# Shaping a minibinder against EthD

The binder covers a surface that combines a largely hydrophobic stretch of beta strand, the side of a neighbouring helical region, and loops rich in charged and polar residues. This surface belongs to EthD, the ethyl tert-butyl ether degradation protein from Chloroflexota, and the binder is a helical miniprotein of 90 residues.

Target sequence: MAKMRILNIVGTDCPENEAKFDKWYNEVHIPLLFKYKGLKKVTRYRLMTASQGQGAKFLAIYEYDDKAAMDAFPNSPEFKAAIDEMNGTWKDNMFQIIWAANYQPIKTWER

Starting binder: MEKEFKKLEELFYKGLDQKMAEFGIKFDRKLRKEMKKVDPNDKKKREKYWLRREHLMNVLLILIFGEGMPEDEKHKELKEELEKFEELLK

Folding the sequences together gives this model.
Amino acid sequence: MAKMRILNIVGTDCPENEAKFDKWYNEVHIPLLFKYKGLKKVTRYRLMTASQGQGAKFLAIYEYDDKAAMDAFPNSPEFKAAIDEMNGTWKDNMFQIIWAANYQPIKTWER
Amino acid sequence: MEKEFKKLEELFYKGLDQKMAEFGIKFDRKLRKEMKKVDPNDKKKREKYWLRREHLMNVLLILIFGEGMPEDEKHKELKEELEKFEELLK
Repeated sequence: MAKMRILNIVGTDCPENEAKFDKWYNEVHIPLLFKYKGLKKVTRYRLMTASQGQGAKFLAIYEYDDKAAMDAFPNSPEFKAAIDEMNGTWKDNMFQIIWAANYQPIKTWER
Repeated sequence: MEKEFKKLEELFYKGLDQKMAEFGIKFDRKLRKEMKKVDPNDKKKREKYWLRREHLMNVLLILIFGEGMPEDEKHKELKEELEKFEELLK
């Protein structure tokens, strides 16, 4: 049976320093977070269009095999190290979290 | 800023985590707008804004990622960040 994952989704913006934010996220932030073995997959997306409401310029989708893996992440040394690095790097011109949400799977259809 | 902090603190003591996260995101936007108005040469005031925002971000990260944390541990960590933020309002 294919395992359907728990999603943690974070929408972000950094209009004053978008290039630094995008590069940092890809090259520093995700690699530090990904040292936590409970984090199975991360995919980043850039906003193409938003029809209504506020769209975040970037979306990061974090995937965990189960709720236990997601719940253990904030207490992990990997999470704490990544947050410490983030707070040091982004003292000035901190990026914004626009929205965040967690989703559990219902069903998958594939072609 | 002190008004927004008191609202955030009220939501914390009521245990209203989702409302606290929603308000915290709005508060962070306001804080960022206020930070843009600070004289770039006033390093002391800019540093206070950086530190305030760091603690607010830590609160948001606990609320966003900490849904399954033990309740007493989550409460303690949130309280610590709020207390650190409050010290910076002096």

All structures here are computed rather than measured, as is every verdict on whether a change strengthens, weakens or maintains binding. Replacements are always in the binder, and each mutant is built on the running best and compared with it.

## I64N + M69L

What happens when binder Ile64 becomes asparagine and Met69 becomes leucine?

Predicted binding is weaker, so the starting design remains the running best. Ile64, on helix 3, rests against target Ile97 and Ala100, while loop residue Met69 only grazes the target. The mutant cannot be placed reliably, so its contacts are unknown. A polar amide plausibly suits this hydrophobic patch poorly, though the two replacements are not tested separately.

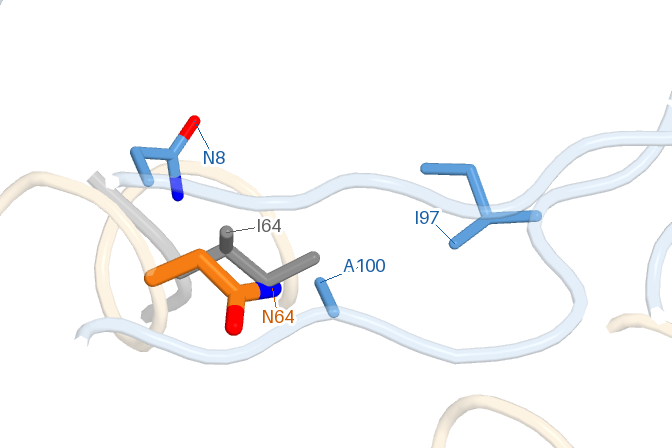
I64N, with the old side chain in gray, the new one in orange, and target Asn8, Ile97 and Ala100 in blue. Dashes in these pictures mark polar contacts in a single prediction; the description keeps to bonds found in a majority of the models.

## R32M + E77D

How does the binder fare with methionine for Arg32 and aspartate for Glu77?

The pair is predicted to be tolerated, but is not carried forward. On helix 2, Arg32 forms a salt bridge with target Glu16 and a hydrogen bond to the target's Met94 backbone. Methionine gives up both and packs against target Met94 and Gln96, which may compensate. On helix 4, position 77 loses only a marginal contact with target Asn75.

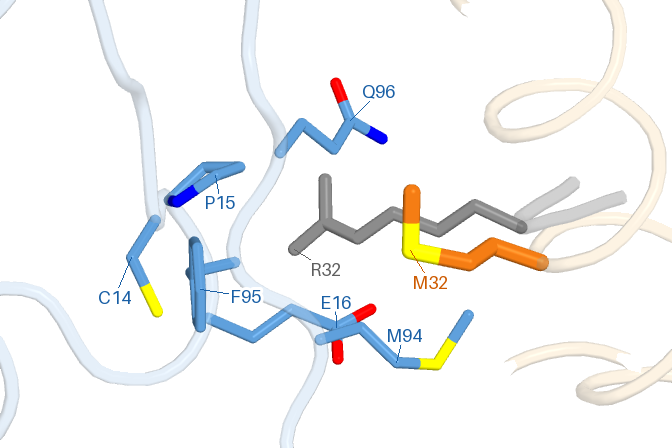
R32M beside target Pro15, Glu16, Met94 and Gln96.

## M57F + M69L + E73Y

What follows from phenylalanine at binder position 57, leucine at 69 and tyrosine at 73?

Predicted binding is about the same, and the running best stands. Met57, on helix 3, touches target Ile97, and the larger phenylalanine also reaches target Met86 and Phe95. Binder Leu69 stays peripheral, and Tyr73 keeps the glutamate's hydrogen bond to target Asn75. There seems to be room for a ring at 57, without a net benefit in this combination.

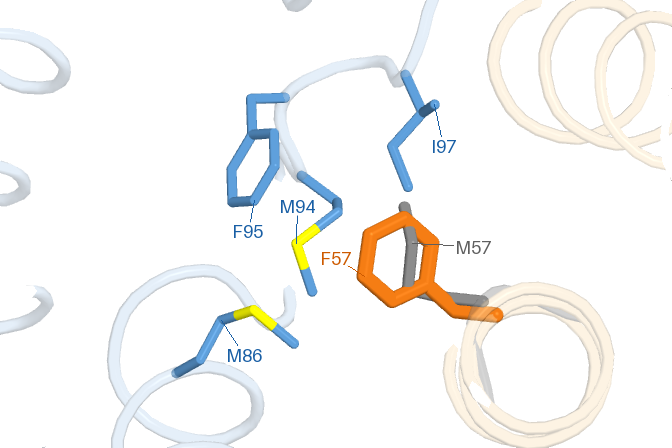
M57F among target Met86, Met94, Phe95 and Ile97.

## I25N + R46Y + E54Q

What if binder Ile25 becomes asparagine, Arg46 tyrosine and Glu54 glutamine?

This set is predicted to be very damaging and is dropped. Beforehand, Ile25 on helix 2 covers target Ile97 and Ile98, while on helix 3 Arg46 pairs with target Asp92 and Glu54 leans on target Asn87. The mutant has no dependable bound structure. Losing hydrophobic cover, a salt bridge or both could account for the result.

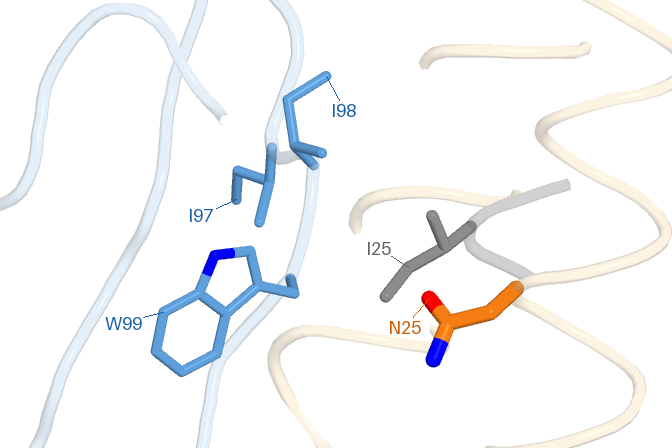
I25N next to target Ile97, Ile98 and Trp99.

## I25M + M35R

How do methionine at 25 and arginine at 35, both on binder helix 2, affect the design?

Predicted binding is stronger, and this mutant becomes the running best. Met25 keeps the contact with target Ile97 and trades target Ile98 for Trp99. Where binder Met35 merely skimmed a target loop, Arg35 lies against that loop's Asp92 and hydrogen-bonds to its backbone. Binder Arg29 and Arg53 also gain hydrogen bonds. Longer reach may help at either replaced position.

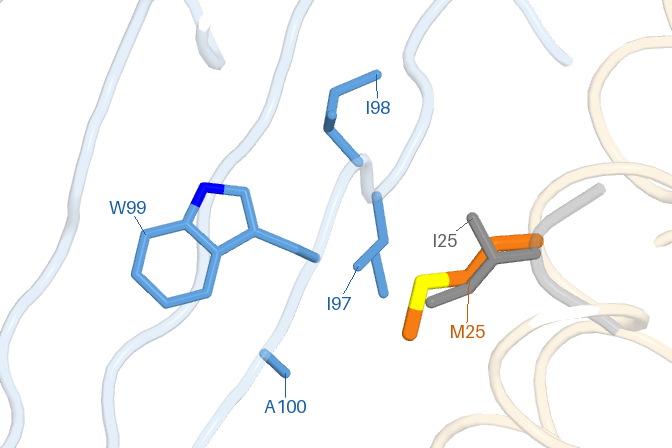
I25M with target Ile97, Ile98, Trp99 and Ala100.

## E54R + E67S

What comes of changing binder Glu54 to arginine and Glu67 to serine?

The modelled interface deteriorates, and the mutant is set aside. Glu54 packs against target Asn87, whereas arginine here only brushes target Asp84 and Asn87. Ser67, in the binder's loop, preserves the hydrogen bond to target Asn102. Binder Arg29, Trp50 and Arg53 all lose hydrogen bonds, suggesting that the cost spreads beyond the replaced residues.

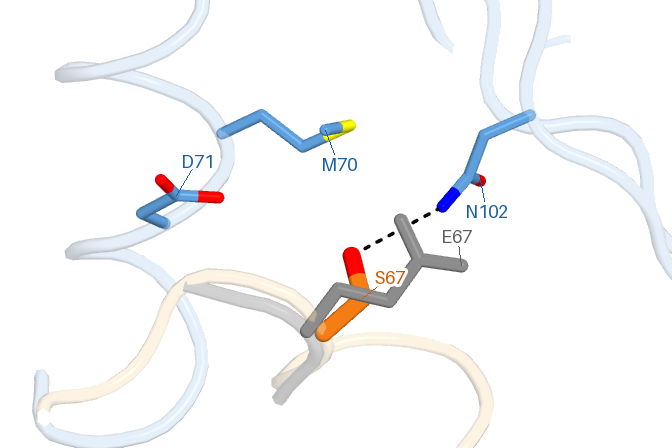
E67S near target Met70, Asp71 and Asn102.

## R29Q + I64A

How does the design respond to glutamine for binder Arg29 and alanine for Ile64?

Predicted binding is much weaker, so neither is kept. Arg29, on helix 2, has a backbone hydrogen bond with target Gln96, and Ile64 sits over target Ile97 and Ala100. No trustworthy arrangement emerges for the mutant. Alanine is probably too small to cover the patch, although Gln29 may share the responsibility.

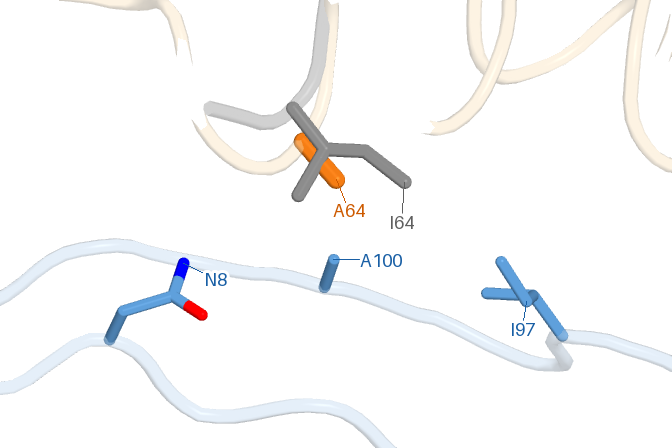
I64A facing target Asn8, Ile97 and Ala100.

## R32Y + W50D + E54R

What do tyrosine at binder position 32, aspartate at 50 and arginine at 54 do together?

The modelled interface improves greatly, and all three enter the running best. Arg32 had been lying along target Asn93, Met94 and Gln96. Tyrosine keeps the last of these, meets target Pro15 and hydrogen-bonds to the target's Glu16 backbone. On helix 3, Asp50 gives up tryptophan's contacts with target Lys91 and bonds to the target's Asn93 backbone, despite sitting against the like-charged target Asp92.

Binder Arg54 now bonds to the backbone of target Asn87 and rests on target Lys91. Since E54R also appeared in a mutant with weaker predicted binding, its value may depend on its neighbours, perhaps on space vacated by the tryptophan.

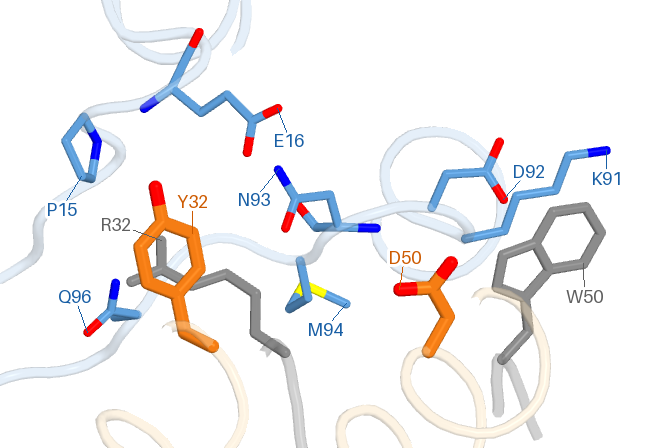
R32Y and W50D with target Pro15, Glu16, Lys91, Asp92, Asn93 and Gln96.

## M25L + R29Y + K36A

What if binder helix 2 carries leucine at 25, tyrosine at 29 and alanine at 36?

The combination is predicted to be very harmful and goes no further. Met25 had packed against target Ile97 and Trp99, while binder Arg29 and Lys36 made only glancing contacts. None of the new residues holds a steady contact with the target. Losing the methionine's packing is a plausible cause, but it is not isolated.

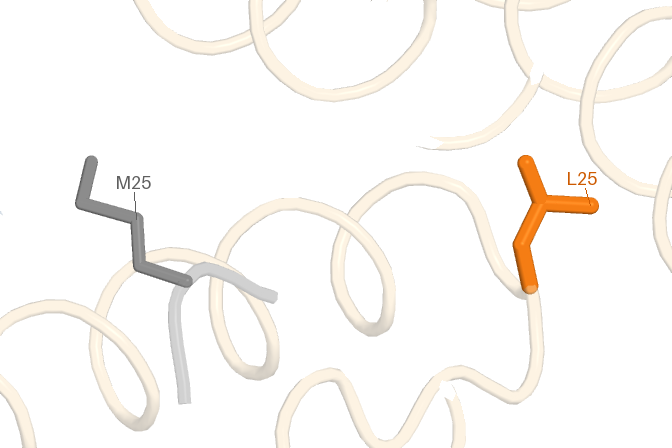
M25L, with the old binder laid onto the new pose and no target residue close enough to draw.

## R29L + M57L

How does leucine perform in place of both binder Arg29 and Met57?

Predicted binding is weaker, leaving the running best unchanged. Position 29 remains marginal. Met57 lies against target Met94, Phe95 and Ile97, and leucine misses the phenylalanine. Binder Arg54 also leaves target Lys91. Because phenylalanine at 57 was predicted to be tolerated earlier, reach may matter there as well as hydrophobicity.

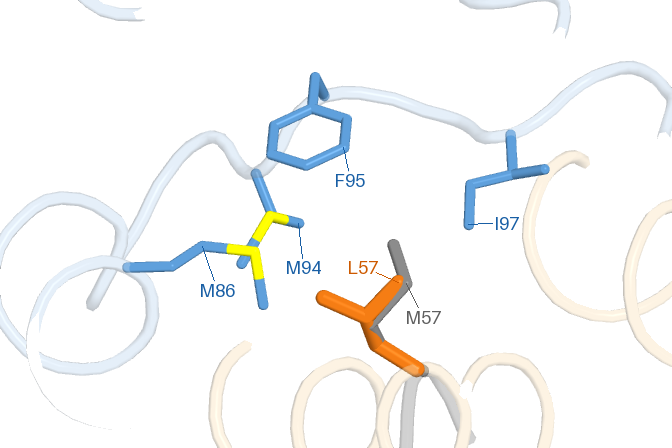
M57L beside target Met86, Met94, Phe95 and Ile97.

## D50M + G66R

What is the effect of methionine for binder Asp50 and arginine for Gly66?

The modelled interface deteriorates sharply, and both are discarded. Met50 still touches target Asp92 but loses the hydrogen bond to the target's Asn93 backbone. Binder Arg66 packs against target Pro74, which glycine hardly reached, and bonds to target Asn75. The lost bond may outweigh these gains, or the loop after helix 3 may need glycine's backbone freedom.

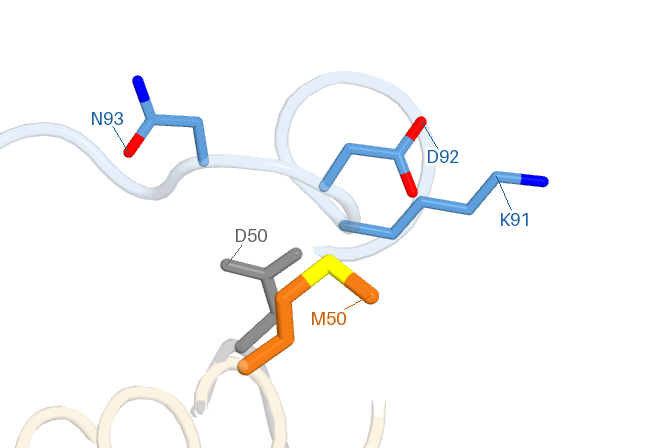
D50M next to target Lys91, Asp92 and Asn93.

## R54K + L61V

What happens on binder helix 3 when Arg54 becomes lysine and Leu61 valine?

This pair is predicted to be harmful and is not adopted. Lysine keeps the positive charge but loses arginine's bond to the target's Asn87 backbone and its packing against target Lys91. Valine retains leucine's contact with target Ile83 and adds target Phe79. The contacts therefore point more toward position 54, where charge alone may be insufficient.

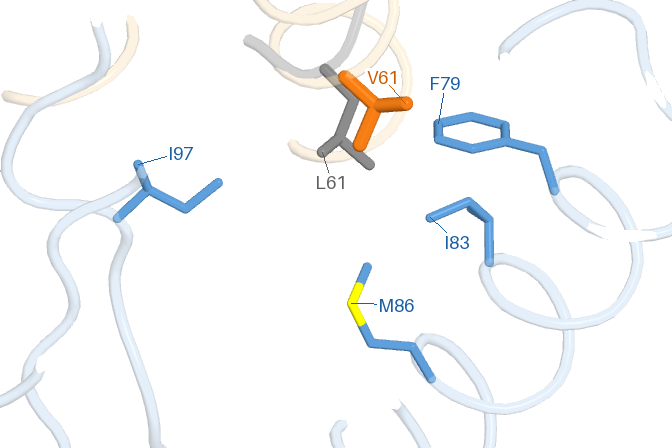
L61V among target Phe79, Ile83, Met86 and Ile97.

## R54E + I64V

Where does glutamate at binder position 54, with valine at 64, leave the design?

Predicted binding is far weaker, and the running best holds. Glu54 touches target Asn87 without arginine's backbone bond or its contact with target Lys91. Valine, one carbon smaller than isoleucine, keeps target Ala100 but loses target Ile97. Binder Asp50 also loses its hydrogen bond, so both the polar and hydrophobic parts of the interface seem to suffer.

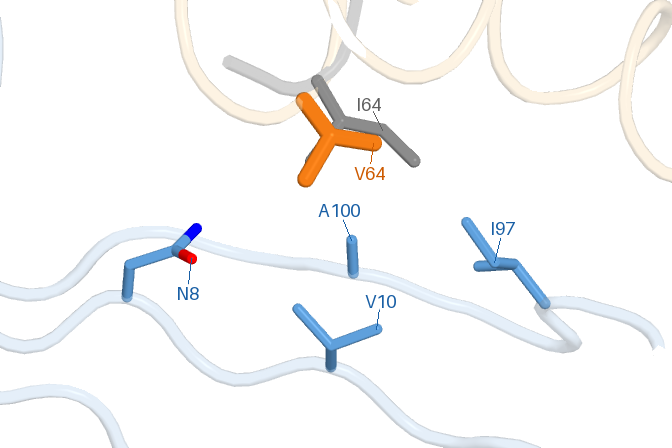
I64V with target Asn8, Val10, Ile97 and Ala100.

## L61R + F65Q

How do arginine for Leu61 and glutamine for Phe65 play out near the end of binder helix 3?

They are predicted to be highly damaging together and are left behind. Arg61 touches target Phe79 as well as Ile83, but brings a charge to these nonpolar residues. Binder Phe65 had spanned target Asn8, Pro74 and Phe79, and glutamine retains only the last. This part of the target probably prefers hydrophobic partners.

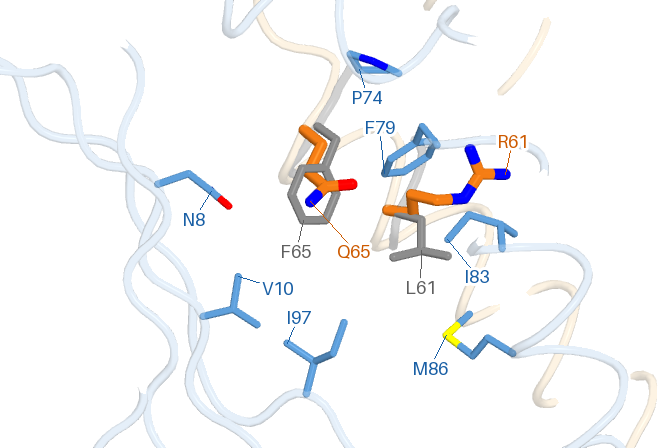
F65Q and L61R near target Asn8, Pro74, Phe79 and Ile83.

## M25K + R35H + G68K

What results from lysines at binder positions 25 and 68, with histidine at 35?

The modelled interface deteriorates severely, so none is retained. Lys25 keeps methionine's contact with target Ile97 but not Trp99, and His35 scarcely reaches target Asn93, where arginine had packed. In the binder's loop, Lys68 presses against target Asp71, which glycine only grazed, but comes close to target Lys67. Lost packing and charge repulsion could both contribute.

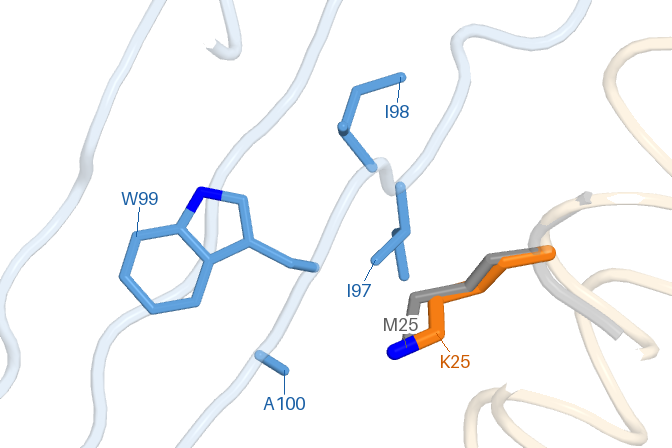
M25K facing target Ile97, Ile98, Trp99 and Ala100.

## R35M + D50K + H75Q

What if binder Arg35 becomes methionine, Asp50 lysine and His75 glutamine?

The set is predicted to be harmless, but offers no gain and is not kept. Lys50 turns the like-charge pairing with target Asp92 into a salt bridge, while giving up the bond to the target's Asn93 backbone. Met35 largely loses touch with target Asn93, and position 75, on helix 4, has no steady contact either way. Losses at binder Tyr32, Arg53 and Arg54 may offset the better charge match.

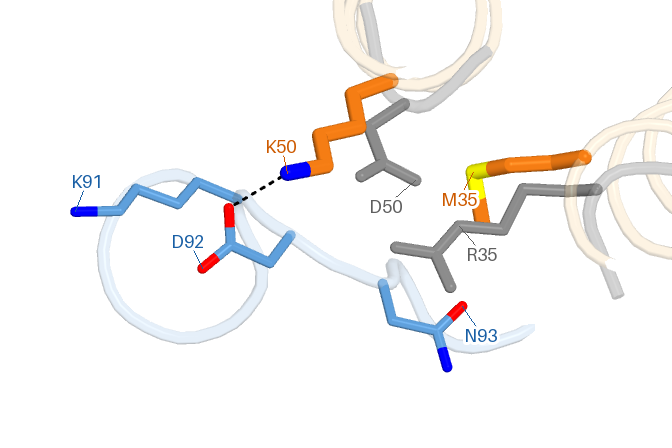
D50K and R35M beside target Lys91, Asp92 and Asn93.

## M25I + R35K + R54K

How does the binder do with isoleucine at 25 and lysines at 35 and 54?

Predicted binding is much weaker, and the mutant is dropped. Ile25 returns to target Ile97 and Ile98, leaving target Trp99. Lys35 swaps packing against target Asn93 for a bond to the target's Asp92 backbone. Lys54 again fails to reproduce arginine's contacts, and binder Asp50 loses its hydrogen bond. Every replacement preserves charge, which suggests that shape and bonding geometry matter.

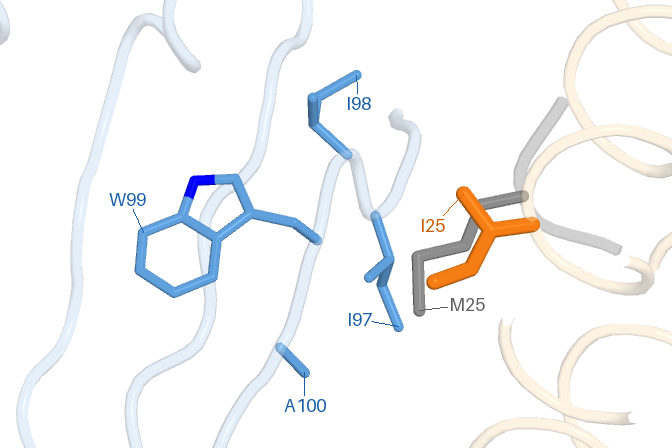
M25I alongside target Ile97, Ile98, Trp99 and Ala100.

## R35T + L61I

What do threonine for binder Arg35 and isoleucine for Leu61 bring?

The pair is predicted to be advantageous and becomes the running best. Ile61 covers target Phe79 as well as Ile83, while Thr35 gives up arginine's contact with target Asn93. Binder Lys36 regains a salt bridge with target Glu16, and binder Arg54 adds target Met94. Valine and arginine at 61 also reached target Phe79 in mutants that fared worse, so that contact alone does not explain the gain.

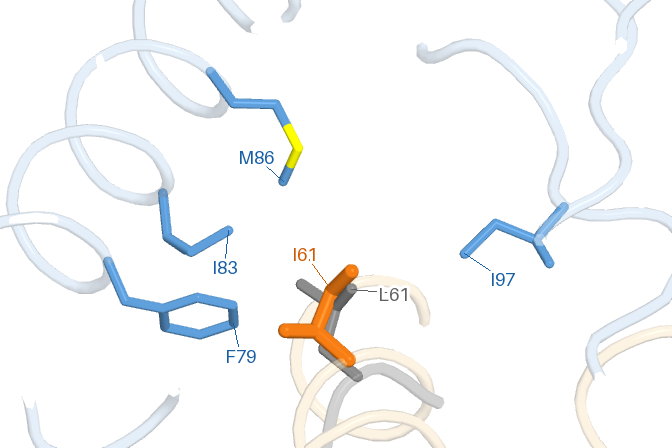
L61I with target Phe79, Ile83, Met86 and Ile97.

## R53I + G68Y + M69S

What happens with isoleucine at binder position 53, tyrosine at 68 and serine at 69?

The trio is predicted to be very harmful and is not carried forward. Arg53, on helix 3, hydrogen-bonds to the backbone of target Met94 and Phe95, which an isoleucine side chain cannot do. Binder Gly68 and Met69 only skim the target. The mutant's placement is too uncertain to interpret, but losing those bonds is a likely cost, possibly compounded by a changed loop shape.

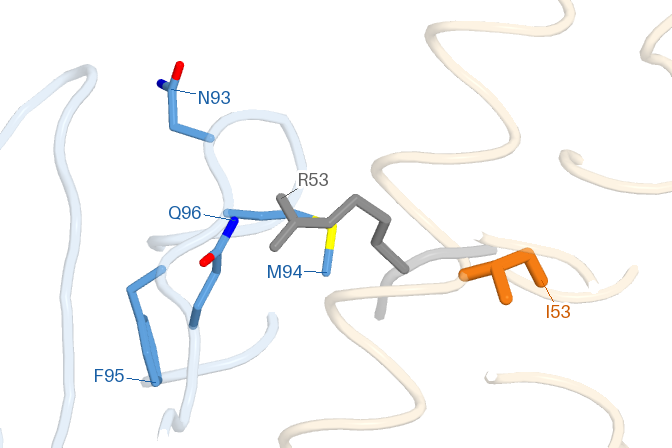
R53I near target Asn93, Met94, Phe95 and Gln96.

## I25M + R32Y + M35T + W50D + E54R + L61I

Which design comes out best overall?

It is the R35T + L61I mutant, which differs from the starting binder by these six replacements. Its predicted binding is far stronger than at the start, and its interface is modelled with confidence.

Final binder: MEKEFKKLEELFYKGLDQKMAEFGMKFDRKLYKETKKVDPNDKKKREKYDLRRRHLMNVLIILIFGEGMPEDEKHKELKEELEKFEELLK

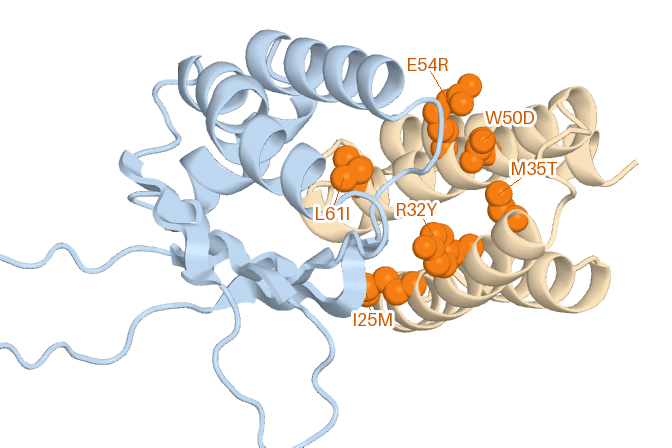
The whole final complex, with the target in pale blue, the binder in pale orange and the side chains that differ from the start as orange spheres.

## What does EthD want from a binder?

Since the replacements always came in groups, preferences at single positions are inferences. Over the target's strand and helix, the predictions favor hydrophobic side chains with enough reach: methionine at binder position 25 against target Ile97 and Trp99, methionine or phenylalanine at 57 against target Phe95 and Ile97, and isoleucine at 64 against target Ile97 and Ala100. Binder Ile61 and Phe65 complete this surface around target Phe79.

Along the target's loops, they favor side chains that hydrogen-bond to exposed backbone, namely binder Arg53 and the combination of Tyr32, Asp50 and Arg54. Binder Lys36 supplies a salt bridge to target Glu16, although that bridge also appears in poorer mutants. Position 35 seems not to need a target contact, and position 50 can accept lysine.

The predictions argue against polar or charged residues at binder positions 25, 61, 64 and 65, smaller side chains at 64, leucine at 25 or 57, and giving up the arginine at 53 or, once Tyr32 and Asp50 are present, at 54. They also counsel against bulky replacements for the binder's loop glycines at 66 and 68.